Designing an antibody Fv against the iron donor protein CyaY

The target is CyaY from Pseudomonadota: MIESDFLQLTEKTFEEAEAFADANYPNSDSYREGNVLTIELEDGPSVVINRQEAMQEMWLAAPSGGFHFKHDADGSLRCTRDGVLFETYLQRALEGR

The starting Fv, with residues marked HC (heavy) or LC (light) and numbered sequentially along each chain, is: VH: QVQLQQPGAELVMPGASVKLSCKASGYTFTYVSSHWVKQRPGEGLEWIGEIFDLVLFKNDNQKFKGKATLTVDKSSSTAYMQLSSLTSEDSAVYYCARTDFDYGSTPGIEYWGQGTSVTVSS VL: DIQMTQSPSSLSASLGGKVTITCKASQDIYGELAWYQHKPGKGPRLLIHYAQYKAPGIPSRFSGSGSGRDYSFSISNLEPVDIATYYCLQYYGNSTFGAGTKLELK

All structures and binding outcomes here are computational predictions, not assay measurements.

1. For HC F101→L + HC D102→R + HC S105→N, which way does binding move? Predicted binding stays about level, so the starting design remains the parent sequence. HC F101 lies against target V48, N50, W59, L60 and A61, whereas leucine packs only against W59 and adds a backbone hydrogen bond to N50. HC N105 bonds to the target A54 backbone and HC R102 only grazes the surface, so gains may offset losses.

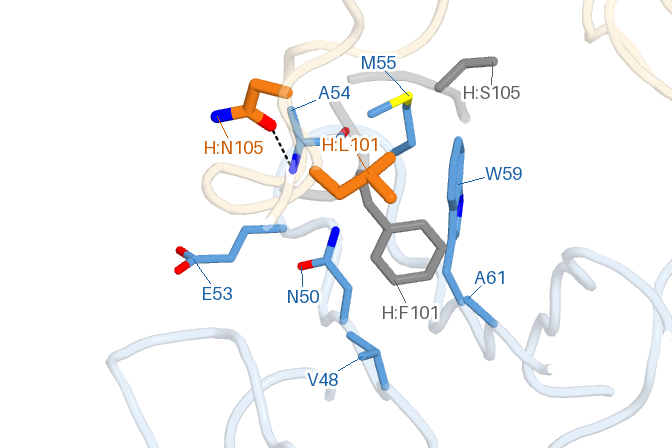
HC F101→L and HC S105→N near target N50, A54 and W59, with old side chains gray, new ones orange and target residues blue. The close-ups each come from a single predicted structure, whose polar contacts are dashed; only those that persist from model to model count as bonds in the text.

2. How would HC D102→R + HC P107→F change engagement with the target? It greatly strengthens predicted engagement, and this mutant becomes the parent sequence. Arginine rests against target V36, which the shorter aspartate only brushed. HC F107 finds no steady partner, although LC E32 gains contact with target H68. These small changes hardly explain so large a gain, and neither substitution can be credited alone.

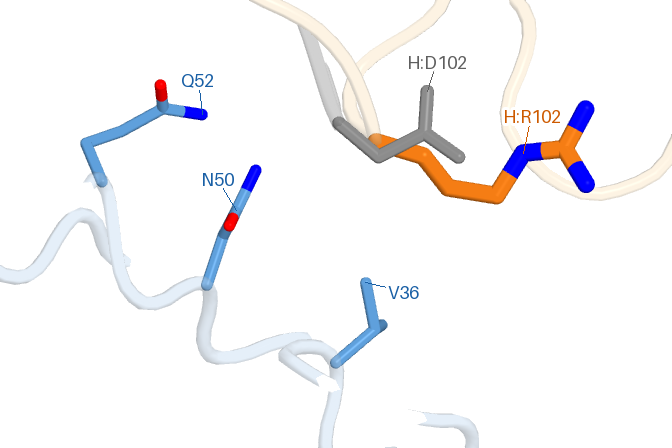
HC D102→R beside target V36, N50 and Q52.

3. How does HC G104→P + HC S105→D + HC T106→I change affinity? It is predicted to lower it sharply. HC I106 loses threonine's contacts with target W59 and H68, while HC F101 slips off target V48, N50 and L60. Rigid proline in place of flexible glycine may reshape this loop, CDR-H3.

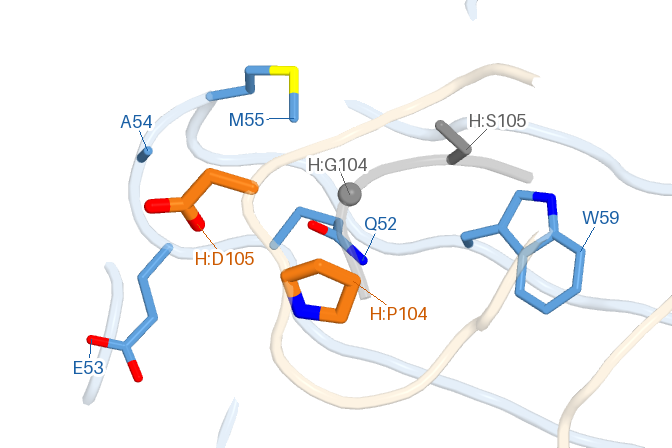
HC G104→P and HC S105→D near target Q52, A54 and M55.

4. In which direction does HC V55→Y + HC F101→V + HC T106→V shift binding? Modelled binding deteriorates severely. The mutant cannot be placed reliably, so its contacts are unknown. Tyrosine may crowd the spot HC V55 occupies at target A61 and A62, and valine is probably too short to replace the HC F101 ring.

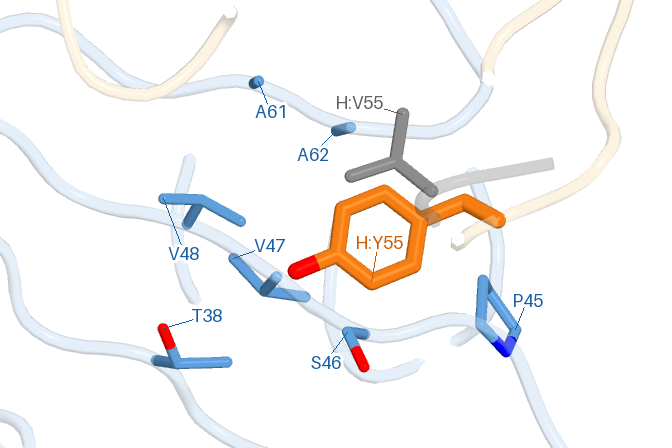
HC V55→Y, overlaid on the parent sequence's pose, near target S46, A61 and A62.

5. What would HC F101→L + HC G104→P do to engagement? It greatly weakens computed engagement. HC L101 keeps the backbone hydrogen bond to target N50 but none of the ring's packing, and HC Y31 loses target E33 and V48. Lost nonpolar contact and a stiffer loop could both contribute.

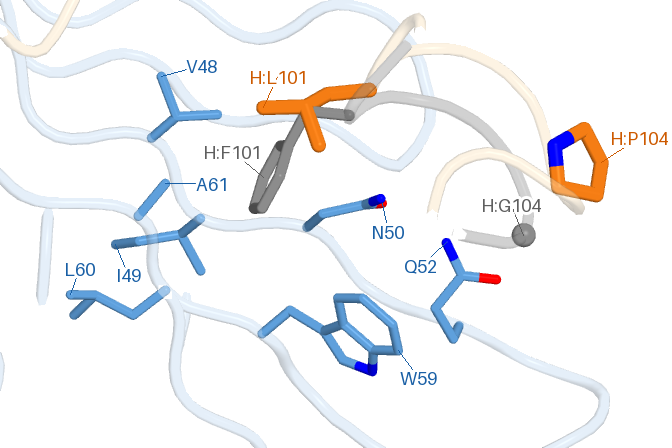
HC F101→L and HC G104→P near target V48, N50, Q52 and W59.

6. What happens to affinity with HC F101→L + HC T106→V + LC Y30→H? Predicted affinity falls. Leucine's packing shrinks to target W59, and HC V106 leaves target W59 and H68 for Q52. LC H30 trades contact with target R81 for a hydrogen bond to the T80 backbone, apparently without making up the loss.

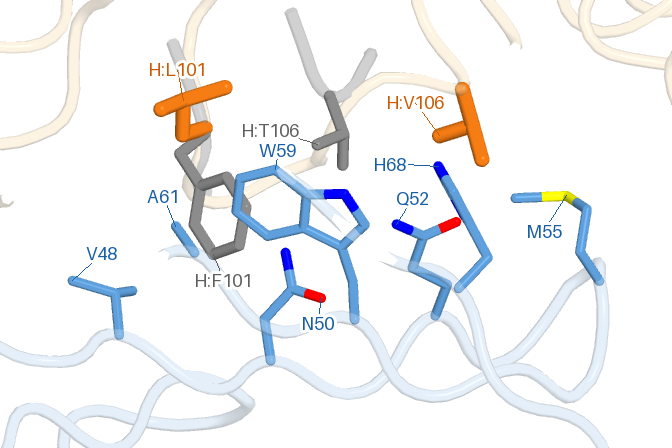
HC F101→L and HC T106→V near target Q52, W59 and H68.

7. For HC F101→Y + HC S105→W + LC H49→L, how does binding respond? It is expected to deteriorate. HC W105 spreads over target A61, G65, G66 and H68, but HC Y101 loses phenylalanine's packing. The hydroxyl may suit that largely nonpolar patch poorly, or tryptophan may compete for room. LC position 49 only skims target M55 either way.

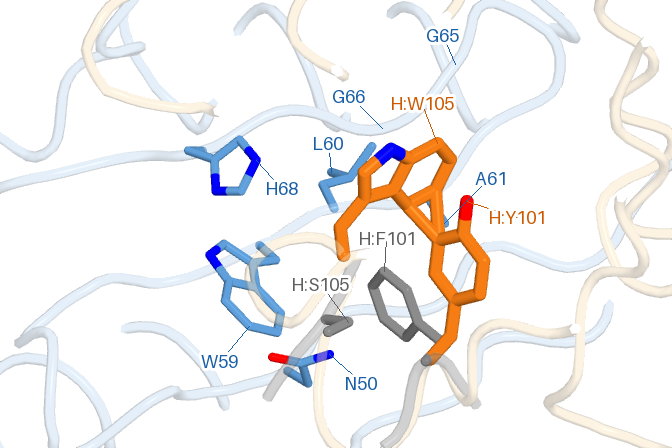
HC F101→Y and HC S105→W near target W59, A61 and H68.

8. How would HC F52→Y + HC R102→V + HC Y103→S alter engagement? It weakens predicted engagement considerably. HC Y52 still meets target A61, HC V102 touches target V36 and N50, and HC S103 gives up only faint contacts. The cost may lie farther away, since hydrogen bonds from HC Y31 to target E33 and from LC Y50 to target E57 disappear.

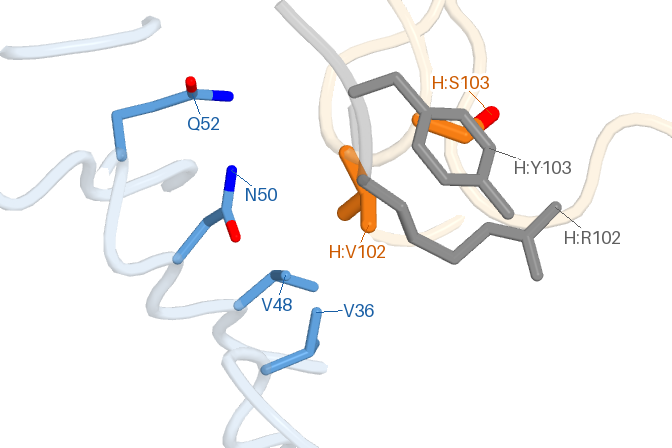
HC R102→V and HC Y103→S near target V36, N50 and Q52.

9. How does HC V55→I + HC G104→R + HC S105→N affect affinity? It lowers computed affinity steeply. Isoleucine adds target S46, and both new CDR-H3 residues lean on target W59. However, HC Y31, HC F52 and HC L54 lose target E33, A61 and V48, respectively, suggesting that the added bulk displaces established contacts.

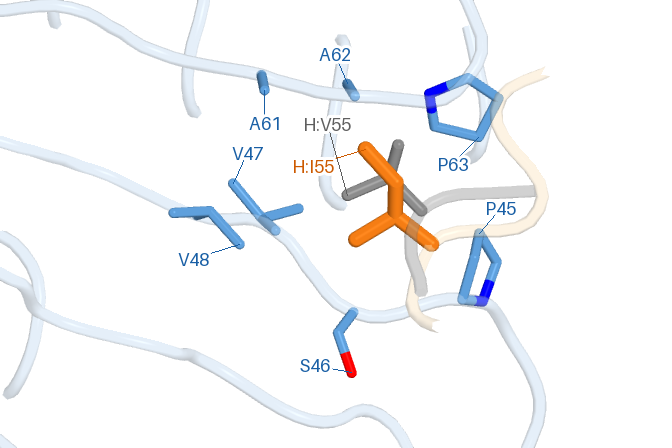
HC V55→I beside target S46, A61 and A62.

10. Which way does binding go with HC S33→I + HC L56→Y + LC Y30→H? Predicted binding improves, making this the parent sequence. Leucine reached only target P45, while the broader tyrosine also covers G44. LC H30 again exchanges target R81 for a bond to the T80 backbone, and HC Y31 switches a hydrogen bond from target E33 to target Y31. HC position 33 has no stable contact before or after.

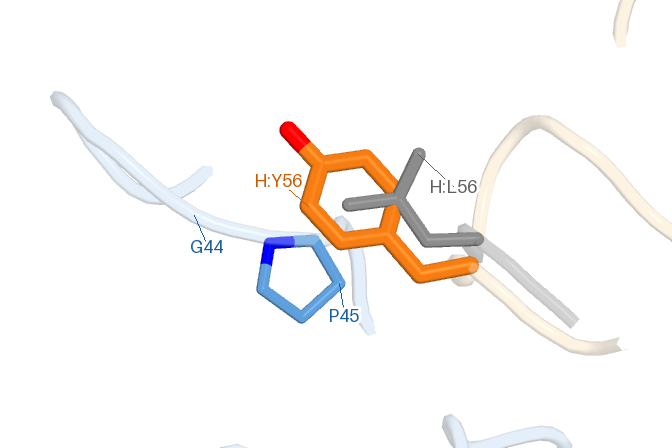
HC L56→Y beside target G44 and P45.

11. How would engagement respond to HC L54→I + LC E32→Q? It weakens in the model. Isoleucine keeps the backbone pairing with target S46 and adds V48. Neutral LC Q32 hydrogen-bonds to target H68 but forfeits glutamate's salt bridge with target R81, a plausible source of the decline.

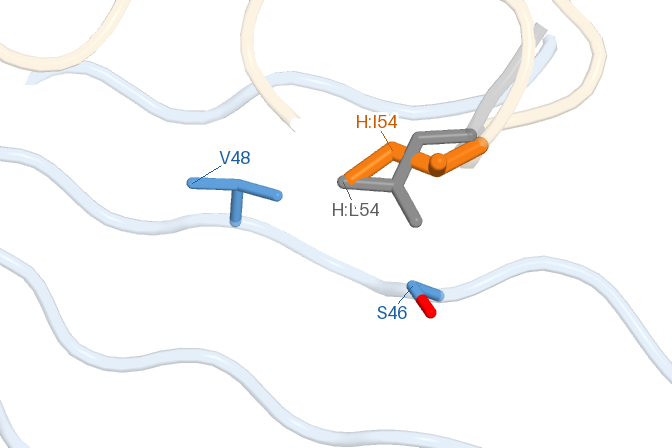
HC L54→I beside target S46 and V48.

12. What does HC R102→L + LC Y50→Q do to affinity? It is expected to lower it. HC L102 retains target V36 and adds backbone hydrogen bonds to N50 and Q52, though HC F101 loses its hold on N50. Glutamine keeps none of the LC Y50 contacts with target M55, E57 and H68, a site that seems to suit a ring bearing a hydroxyl.

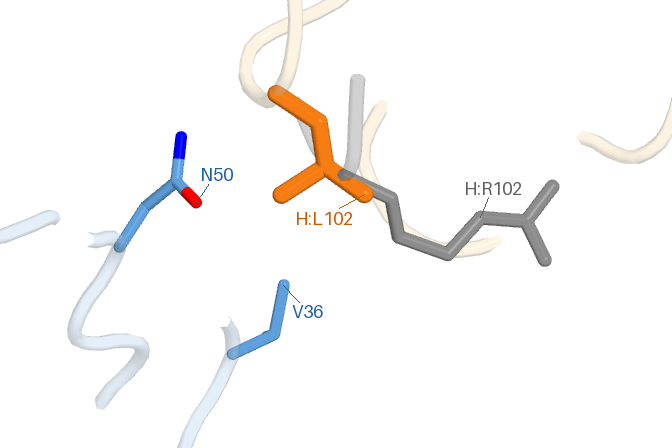
HC R102→L beside target V36 and N50.

13. For HC Y56→R + HC F101→L + HC T106→I, where does binding head? Computed binding deteriorates. Arginine preserves contact with target G44 and P45, and isoleucine settles against target Q52 and W59. HC L101 holds only target W59, so the missing ring is again a likely cause.

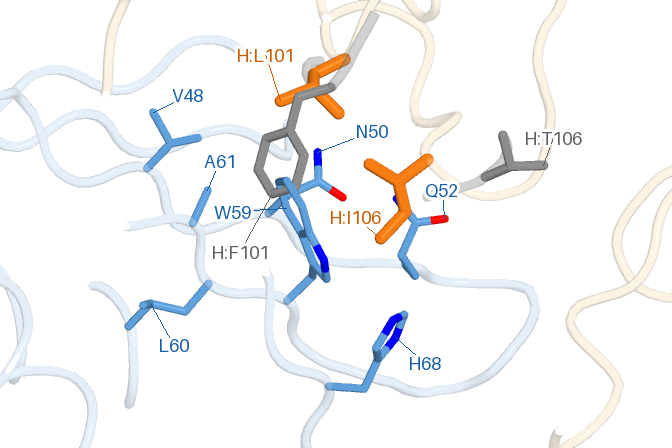
HC F101→L and HC T106→I near target V48, Q52 and W59.

14. How would HC F101→D + HC R102→F + LC Y91→L change engagement? It weakens predicted engagement drastically. HC F102 leaves target V36 and takes over the patch HC F101 covered, while HC D101 makes backbone bonds to target N50 and Q52. Filling the patch is evidently not enough, perhaps because the loop must shift and put a charge beside target W59. LC position 91 remains marginal at target R81.

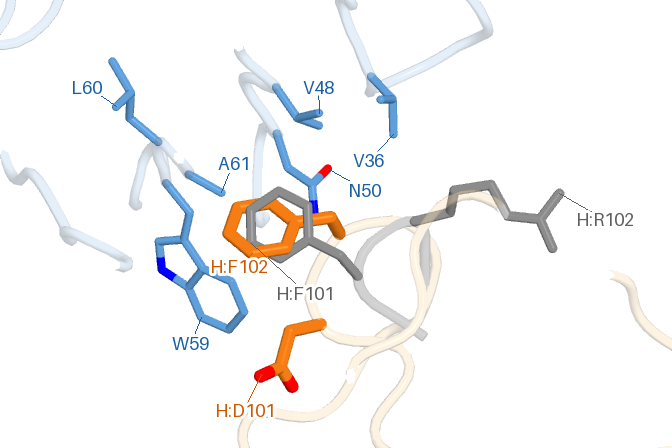
HC F101→D and HC R102→F near target V36, N50 and W59.

15. How does HC Y56→R + LC Y53→F + LC Y92→N change affinity? It is predicted to raise it, and the mutant becomes the parent sequence. HC R56 stays on target G44 and P45, and LC F53 on target M55. LC N92 still touches target R81 but loses its backbone bond there. HC R102 gains a backbone bond to target N50, while HC Y31 loses its bond to target Y31. These exchanges do not clearly explain the improvement.

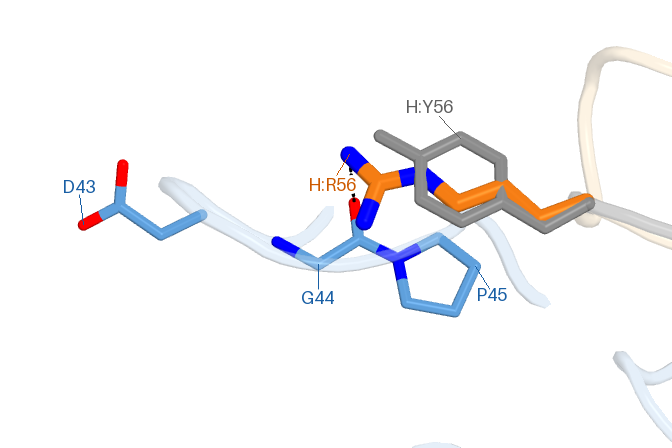
HC Y56→R beside target D43, G44 and P45.

The best design overall carries HC S33→I + HC L56→R + HC D102→R + HC P107→F + LC Y30→H + LC Y53→F + LC Y92→N. Its interface is modelled confidently, and it is predicted to bind far better than the start.

Its sequence is: VH: QVQLQQPGAELVMPGASVKLSCKASGYTFTYVISHWVKQRPGEGLEWIGEIFDLVRFKNDNQKFKGKATLTVDKSSSTAYMQLSSLTSEDSAVYYCARTDFRYGSTFGIEYWGQGTSVTVSS VL: DIQMTQSPSSLSASLGGKVTITCKASQDIHGELAWYQHKPGKGPRLLIHYAQFKAPGIPSRFSGSGSGRDYSFSISNLEPVDIATYYCLQYNGNSTFGAGTKLELK

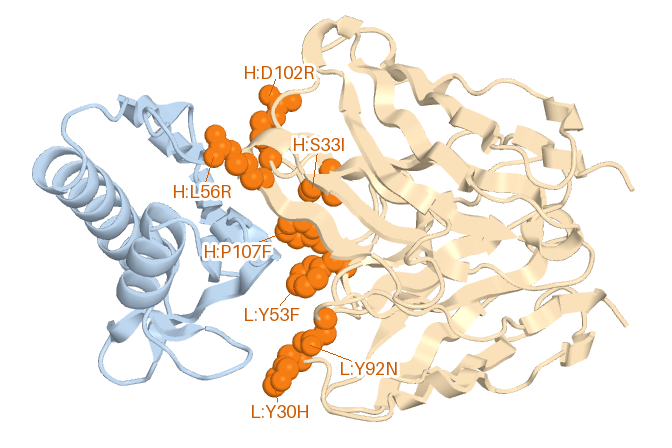
The final complex, with the target pale blue, the binder pale orange and side chains that differ from the start as orange spheres.

The predictions favor phenylalanine at HC 101, covering target V48, N50 and W59 to A61, together with arginine at HC 102 by target V36 and phenylalanine at HC 107 by target G65 and G66. Nonpolar HC F52, HC L54, HC V55 and HC F57 line target S46 and A61 to G65, while HC 56 accepts a long or broad side chain over target G44 and P45. In the light chain, they favor tyrosine at LC 50 for target M55, E57 and H68, an acid at LC 32 for target R81, and histidine at LC 30 for the target T80 backbone.

They disfavor replacing HC F101, putting proline or arginine at HC G104, swapping HC T106 for valine or isoleucine, and removing the LC E32 charge or the LC Y50 ring. Because every mutant combines substitutions, each of these single-position preferences is an inference.